# Antibody substitutions against a bacterial CBS domain-containing protein

The target is a bacterial CBS domain-containing protein: MLVENVMTPKEKLIVISPMSTVREALKLMKEHKVRSVIVDKNTEDGAYGLLTFKNILQSIVAEDGDIDLLNVYDIATTPAFSVSAKLDVKYAAKMMVQNSIKRLLVIDNNELYGILTMTDIIGILMDSVE

The starting antibody Fv, numbered sequentially along each chain: VH: QVQLQQSDAELVKPGASVKISCKASGYKSTKFFIHWVKQKPEQGLEWIGYIIPADGGKKYNEKFKGKATLTADKSSSTAYMQLNSLTSEDSAVYFCKMSPGHYWGQGTTLTVSS VL: DIVMTQSQKFMSTSLGNRVSVTCKASQNIVFGLAWFQQKPGQSPKTLIYSADKRFSGVPDRFTGSGSGTDFTLTINNVQSEDLAEYFCQQDFTTSLTFGGGTKLEIK

Structure prediction before any mutation:
């Protein structure tokens, strides 16, 4: 089973500019009821980032960051952990466990295709049990 | 307080090159963007490009590729813009601008004259 | 590229009046818009960012409104020091673009 068969496709994801402020990111996360947003590449050769509630909790709440004076590029995980759309899901799961991460971007040829989560993979396993 | 300090005005001959600096201070974040903006007298503002001093990430307005070269020294939080093959069309005030926070440098006047 | 249009190049007003400067984006930029003031011989000064957020130290008589494609800077109770040029800028993308500017005269 391939990552592309399990992932949440790009069309359902929120992608924001790396220059967006943390305030702007929070507004979009609240509006769309999402816990993470994809940070777009800052150059054609750059890497996608991932901004999560964990990044915001650390930088804003724990470290008293100013949501108007921090851009998402500064606090997001860049590069985000990623896998190929053609990878077997079991290897993606191993990567998640080894690195203690819940989300992987799905990227081929520096192009975003989607996101794979632990919930996506576990959902398949849960669907297989009778 | 955040400050962007630019280098002094330059008077140069056509065909020469010039390097303008913009030093950022008073900023807590390390991954800020320094944009460069051109303004000719009685004209609007024109975006040249940006550089991120922390990692050297950069982007150019297509119009300025080959004219401008952006570099940075991350240890001093200083961005540089080199303008090549100068003509009278390059005579302008050049500003640096920070993102986030929308702080502006004081401007560097470039005069290209024989 | 995202084109920013300020259709009013010049405006005249009197002290104490209200004035509105408009800016239109060629595509939806959500709230990725800033307003700047520039006086002759000076660098721009930030007034408004994120469409409606006032920059630190800016008097509350300056307000920003709008989203999407149509944005307005409103100056209430115009003061003599408001003699300046005002321009908008989108930062919805990393490739900044600027409006052509609106010069405010005070009679």

All structures and binding effects described here are computational predictions, not measurements.

## The surface around target L69, N42 and E24

True or false: combining heavy-chain P100S with light-chain F31L, Y49P and T94V makes a weaker binder? True, predicted binding weakens. Heavy-chain S100 gains hydrogen bonds to target N71 and the L69 backbone but gives up L70. Light-chain P49 loses the tyrosine's hydrogen bond to target D68, while light-chain L31 and V94 let go of target E24 and M19, respectively. The losses apparently outweigh the gains, though no single substitution can be blamed.

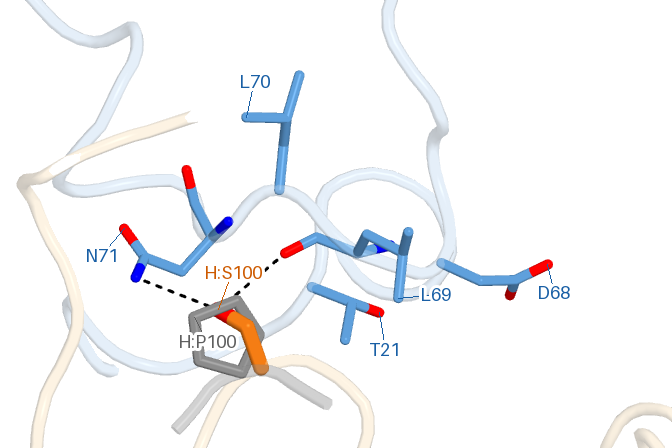
Heavy-chain P100S beside target L69, L70 and N71, with the old side chain gray, the new one orange and target residues blue. Only one of the repeated predictions is pictured each time, with dashes for its possible hydrogen bonds; the discussion ignores those that don't recur across predictions.

What is the expected outcome of heavy-chain Y50Q relative to the starting design? Binding is likely to be greatly impaired. This CDR-H2 tyrosine rests against target N42 and hydrogen-bonds to its backbone. Glutamine can also form hydrogen bonds, so the ring's shape and reach may be what matter, but the mutant cannot be placed reliably enough to tell.

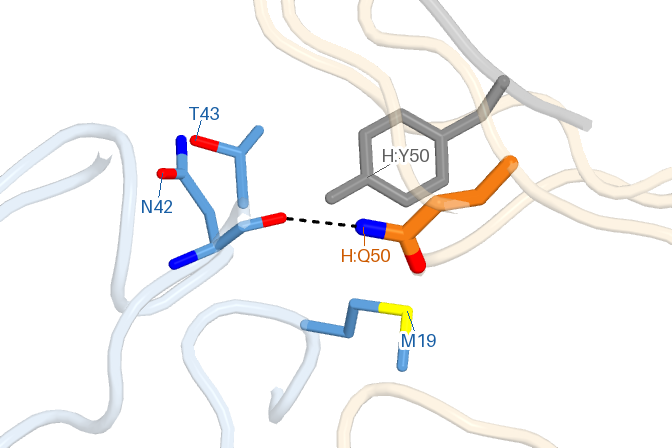
Heavy-chain Y50Q near target M19, N42 and T43.

Is binding enhanced by light-chain D91S? No, it is predicted to be essentially unaltered. In CDR-L3, both aspartate and serine only graze the target near M19. Contacts shift elsewhere, with light-chain F31 trading target K27 for I16 and light-chain S50 losing its hydrogen bond to target E24, for no net benefit. The substitution is not kept.

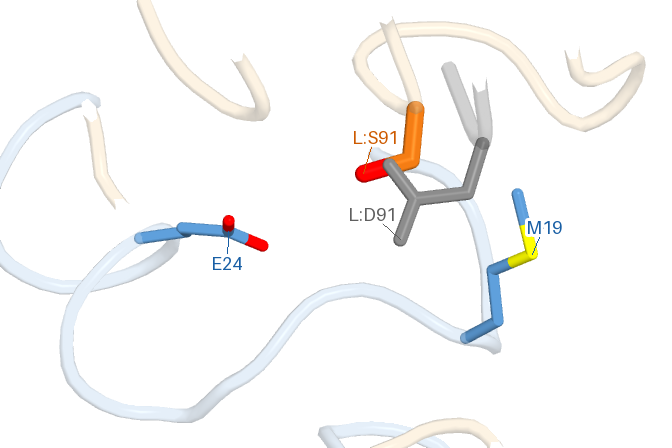
Light-chain D91S near target M19 and E24.

How would light-chain F31N change the interaction? It would weaken it greatly, according to the prediction. The CDR-L1 phenylalanine lies against target E24 and K27, helix residues whose charged tips sit on hydrocarbon stems. The smaller, polar asparagine hardly reaches them, suggesting that this spot needs a broad nonpolar face. Light-chain Y49 also loses its hydrogen bond to target D68.

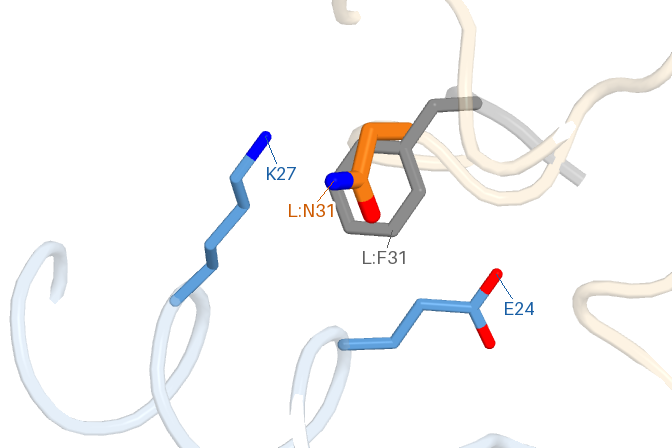
Light-chain F31N beside target E24 and K27.

## The heavy-chain loops and target residues D66 to D74

True or false: heavy-chain F33V, K59L and P100Y with light-chain Y49K weaken binding? True, and the predicted loss is large. Beforehand, heavy-chain F33 meets target P18, M19, N42, N71 and Y73, and heavy-chain P100 fits against target L69 to N71. Light-chain Y49 bonds to target D68, while heavy-chain K59 is peripheral. Valine could leave a gap and tyrosine could crowd the proline's site, but without a dependable mutant structure the cause stays open.

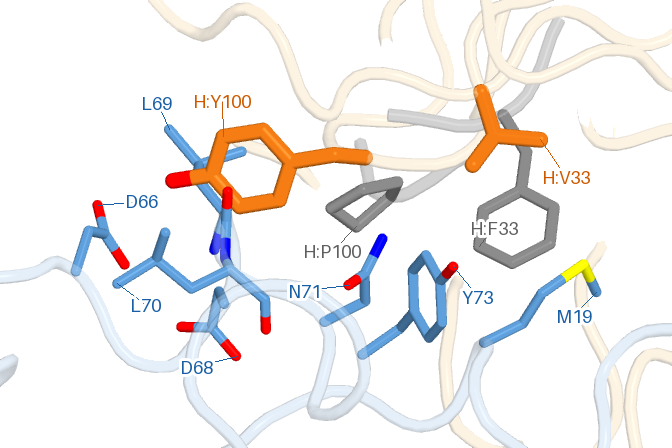
Heavy-chain P100Y and F33V, overlaid on the earlier design's pose, near target M19, L69, N71 and Y73.

What should be expected of heavy-chain S29Y relative to the starting design? Binding is likely improved. The CDR-H1 serine hydrogen-bonds to target D74. Tyrosine instead bonds to the backbone of target D66 and lays its ring against D66, L69 and L70. Covering these loop leucines while retaining a polar anchor plausibly explains the gain, even though heavy-chain P100 gives up target L70. This mutant becomes the best design so far.

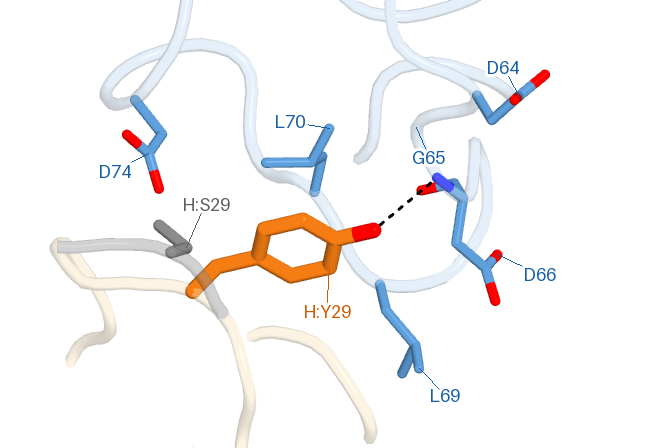
Heavy-chain S29Y among target D66, L69, L70 and D74.

## The rim and the helix carrying target E24

Does adding heavy-chain K58S enhance binding? No, modelled binding is much the same. The CDR-H2 lysine only brushes target N42 and T43, and serine brushes T43, so there seems little to gain or lose at this edge. Lysine stays.

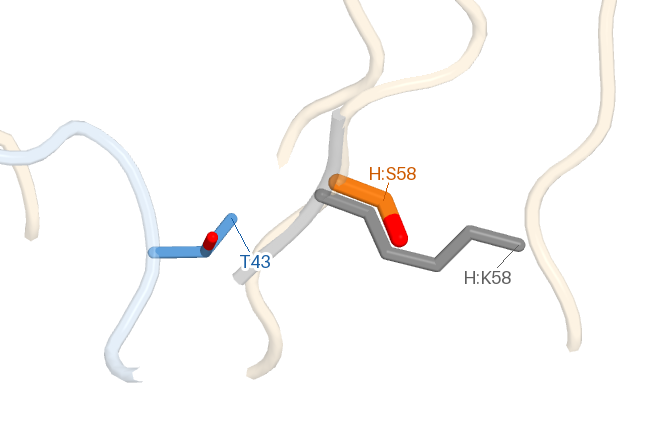
Heavy-chain K58S near target T43.

How would light-chain S50Y affect the interaction? It is predicted to weaken it. The CDR-L2 serine hydrogen-bonds to target E24. Tyrosine leans against target R23 and E24 without making that bond, and light-chain F31 loses contact with target E24 and L28. The added bulk appears to sacrifice a well-placed hydroxyl and disturb a useful neighbor.

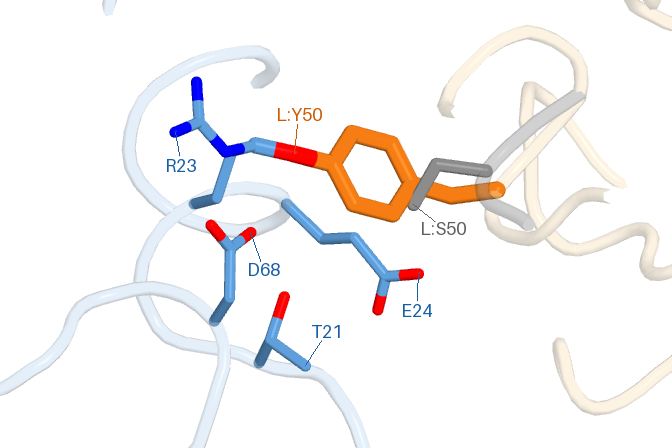
Light-chain S50Y near target T21, R23, E24 and D68.

True or false: heavy-chain Y103I makes a weaker binder? False; computed binding barely shifts. This CDR-H3 tyrosine only skims target L69, and isoleucine makes no lasting contact, so the ring probably contributes little to the interface. The best design so far is unchanged.

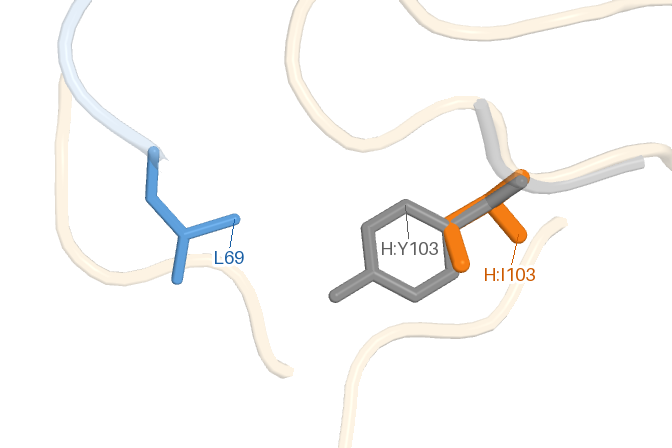
Heavy-chain Y103I near target L69.

What outcome is expected for light-chain G32F relative to the best design so far? Binding is likely improved. Glycine offers no side chain and makes no persistent contact, whereas phenylalanine reaches from CDR-L1 to target I16, E24 and L28. The ring seems to fill unused, largely nonpolar space between a strand and the helix, without costing contacts elsewhere. It is carried forward alongside heavy-chain S29Y.

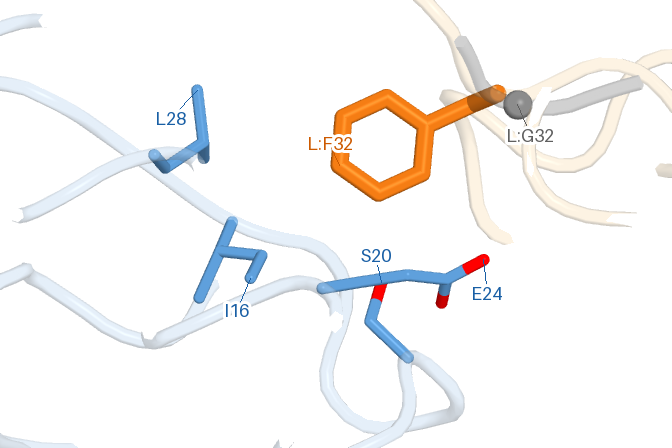
Light-chain G32F among target I16, S20, E24 and L28.

## The light-chain loops and the center around target M19

Is binding enhanced by heavy-chain I52V together with light-chain V30Y, D91Y and L96P? Yes, it is predicted to be enhanced. Light-chain Y30 settles against target I14, L28 and H32, where valine scarcely reached the helix. Light-chain Y91 replaces a negative charge close to target E24 with a ring that touches and hydrogen-bonds to it. Since light-chain D91S made little difference earlier, removing the charge alone is probably insufficient.

Heavy-chain V52 loosens contact with target N42 and Y73, light-chain P96 loses a marginal contact with target M19, and light-chain F32 leaves target I16. The tyrosines are thus the likelier contributors, though neither is tested alone. All four substitutions enter the best design so far.

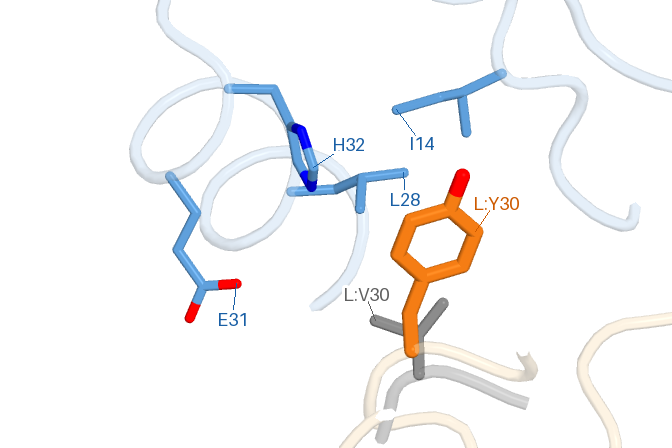
Light-chain V30Y beside target I14, L28, E31 and H32.

How would heavy-chain F33L and Y103F with light-chain Y30F and F92I change the interaction? They are predicted to weaken it sharply. Heavy-chain L33 keeps target M19 but loses P18 and Y73, and light-chain F30 no longer reaches target I14. A new backbone-to-backbone hydrogen bond between light-chain I92 and target S17 does not compensate. Heavy-chain position 103 has already tolerated a change, so the lost ring at heavy-chain 33 is a more reasonable suspect, although unproven.

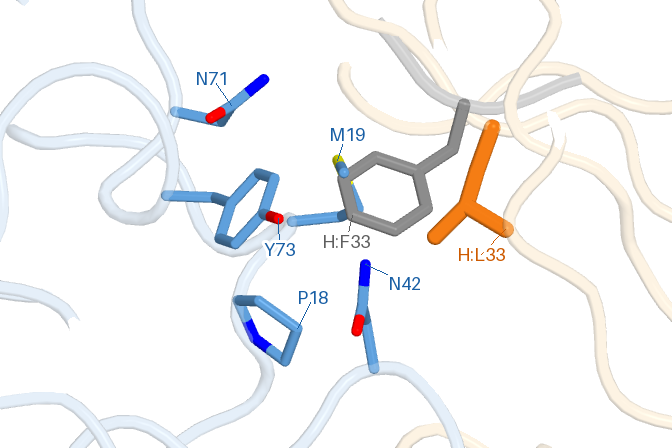
Heavy-chain F33L among target P18, M19, N42, N71 and Y73.

True or false: heavy-chain F33L with light-chain Y30L, F31N and T94K makes a weaker binder? True, far weaker in the prediction. The mutant removes rings facing both the target helix and target P18, M19 and Y73. It also puts a charged lysine where light-chain T94 meets the nonpolar target P18 and M19. Its new contacts cannot be modelled with confidence, but light-chain F31N is damaging alone and may account for part of the loss.

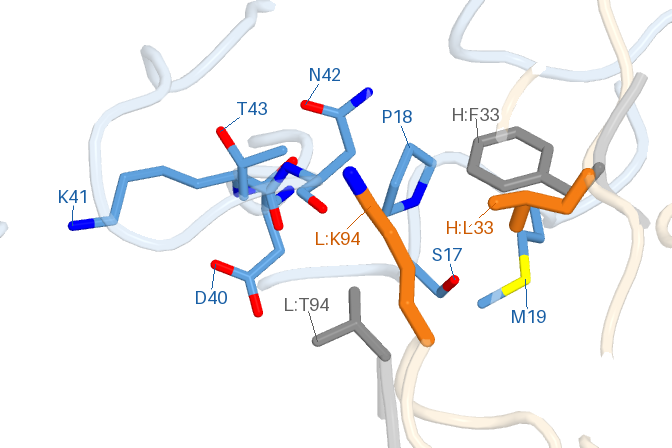
Light-chain T94K and heavy-chain F33L, overlaid on the earlier design's pose, near target P18, M19 and N42.

How are heavy-chain D55N and light-chain F32H, Y91G and F92Y together expected to compare with the best design so far? Binding is likely to be severely impaired. Heavy-chain N55 keeps the hydrogen bond to target Y73, and light-chain position 92 remains marginal. The larger changes lie along the helix: light-chain H32 only grazes target E24 and L28, light-chain G91 loses the bond to target E24, and the unchanged light-chain Y30 comes away from target I14, L28 and H32. This suggests that the light-chain rings support one another.

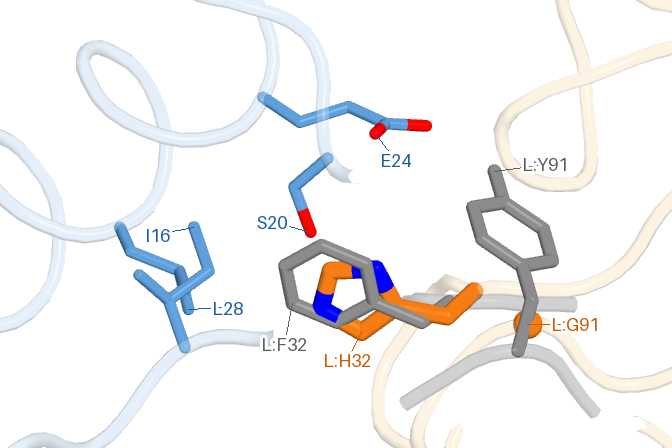
Light-chain F32H and Y91G near target I16, S20, E24 and L28.

Does heavy-chain P100L with light-chain Y30F, S50N and Y91W enhance binding? No, predicted binding is greatly diminished. Heavy-chain L100 trades target N71 for T21, while heavy-chain Y27 and Y29 lose their close fit against target L69 and D66, respectively. Light-chain W91 loses the hydrogen bond to target E24, so another aromatic side chain is not necessarily equivalent. Light-chain F30 and N50 preserve their predecessors' contacts, which points tentatively to the other two substitutions.

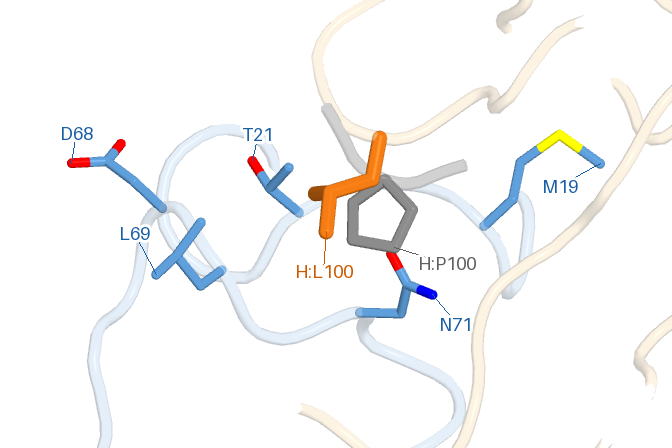
Heavy-chain P100L near target T21, L69 and N71.

## The whole interface

The best design overall carries heavy-chain S29Y and I52V with light-chain V30Y, G32F, D91Y and L96P. It is predicted to bind far better than the start, with a confidently modelled interface.

Its sequence is: VH: QVQLQQSDAELVKPGASVKISCKASGYKYTKFFIHWVKQKPEQGLEWIGYIVPADGGKKYNEKFKGKATLTADKSSSTAYMQLNSLTSEDSAVYFCKMSPGHYWGQGTTLTVSS VL: DIVMTQSQKFMSTSLGNRVSVTCKASQNIYFFLAWFQQKPGQSPKTLIYSADKRFSGVPDRFTGSGSGTDFTLTINNVQSEDLAEYFCQQYFTTSPTFGGGTKLEIK

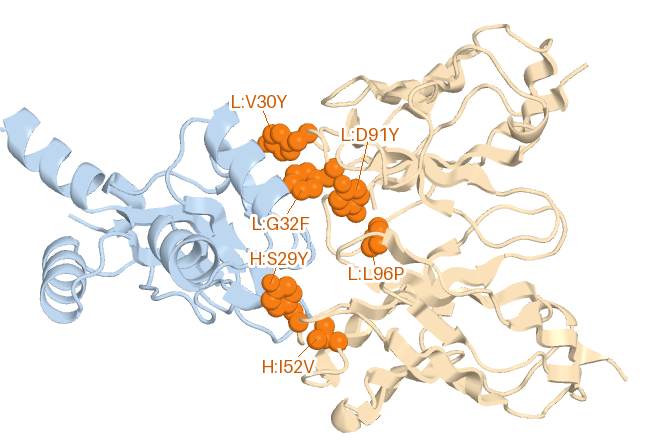
The final complex, with the target pale blue, the binder pale orange and side chains that differ from the start as orange spheres.

Along the target helix from E24 to H32, the predictions favor aromatic side chains at light-chain 30, 31 and 32, with single substitutions supporting phenylalanine at the latter two. Target E24 is best served by hydrogen-bond donors of suitable reach, here light-chain S50 and Y91. Light-chain D52 adds a salt bridge to target K27, though its value is untested.

On the target loop from D66 to N71, the predictions favor tyrosine at heavy-chain 29, combining nonpolar cover with a backbone hydrogen bond. Heavy-chain Y50 plays a similar role at target M19 and N42. Heavy-chain F33 over target P18, M19 and Y73, and the compact heavy-chain P100 beside target L69, also look worth keeping, although that evidence comes only from combined substitutions.

Changes at the peripheral heavy-chain positions 58 and 103 show little effect. The predictions argue against replacing well-seated rings with smaller or more polar side chains, placing a bulky ring at light-chain 50, and giving up the tyrosine that reaches target E24.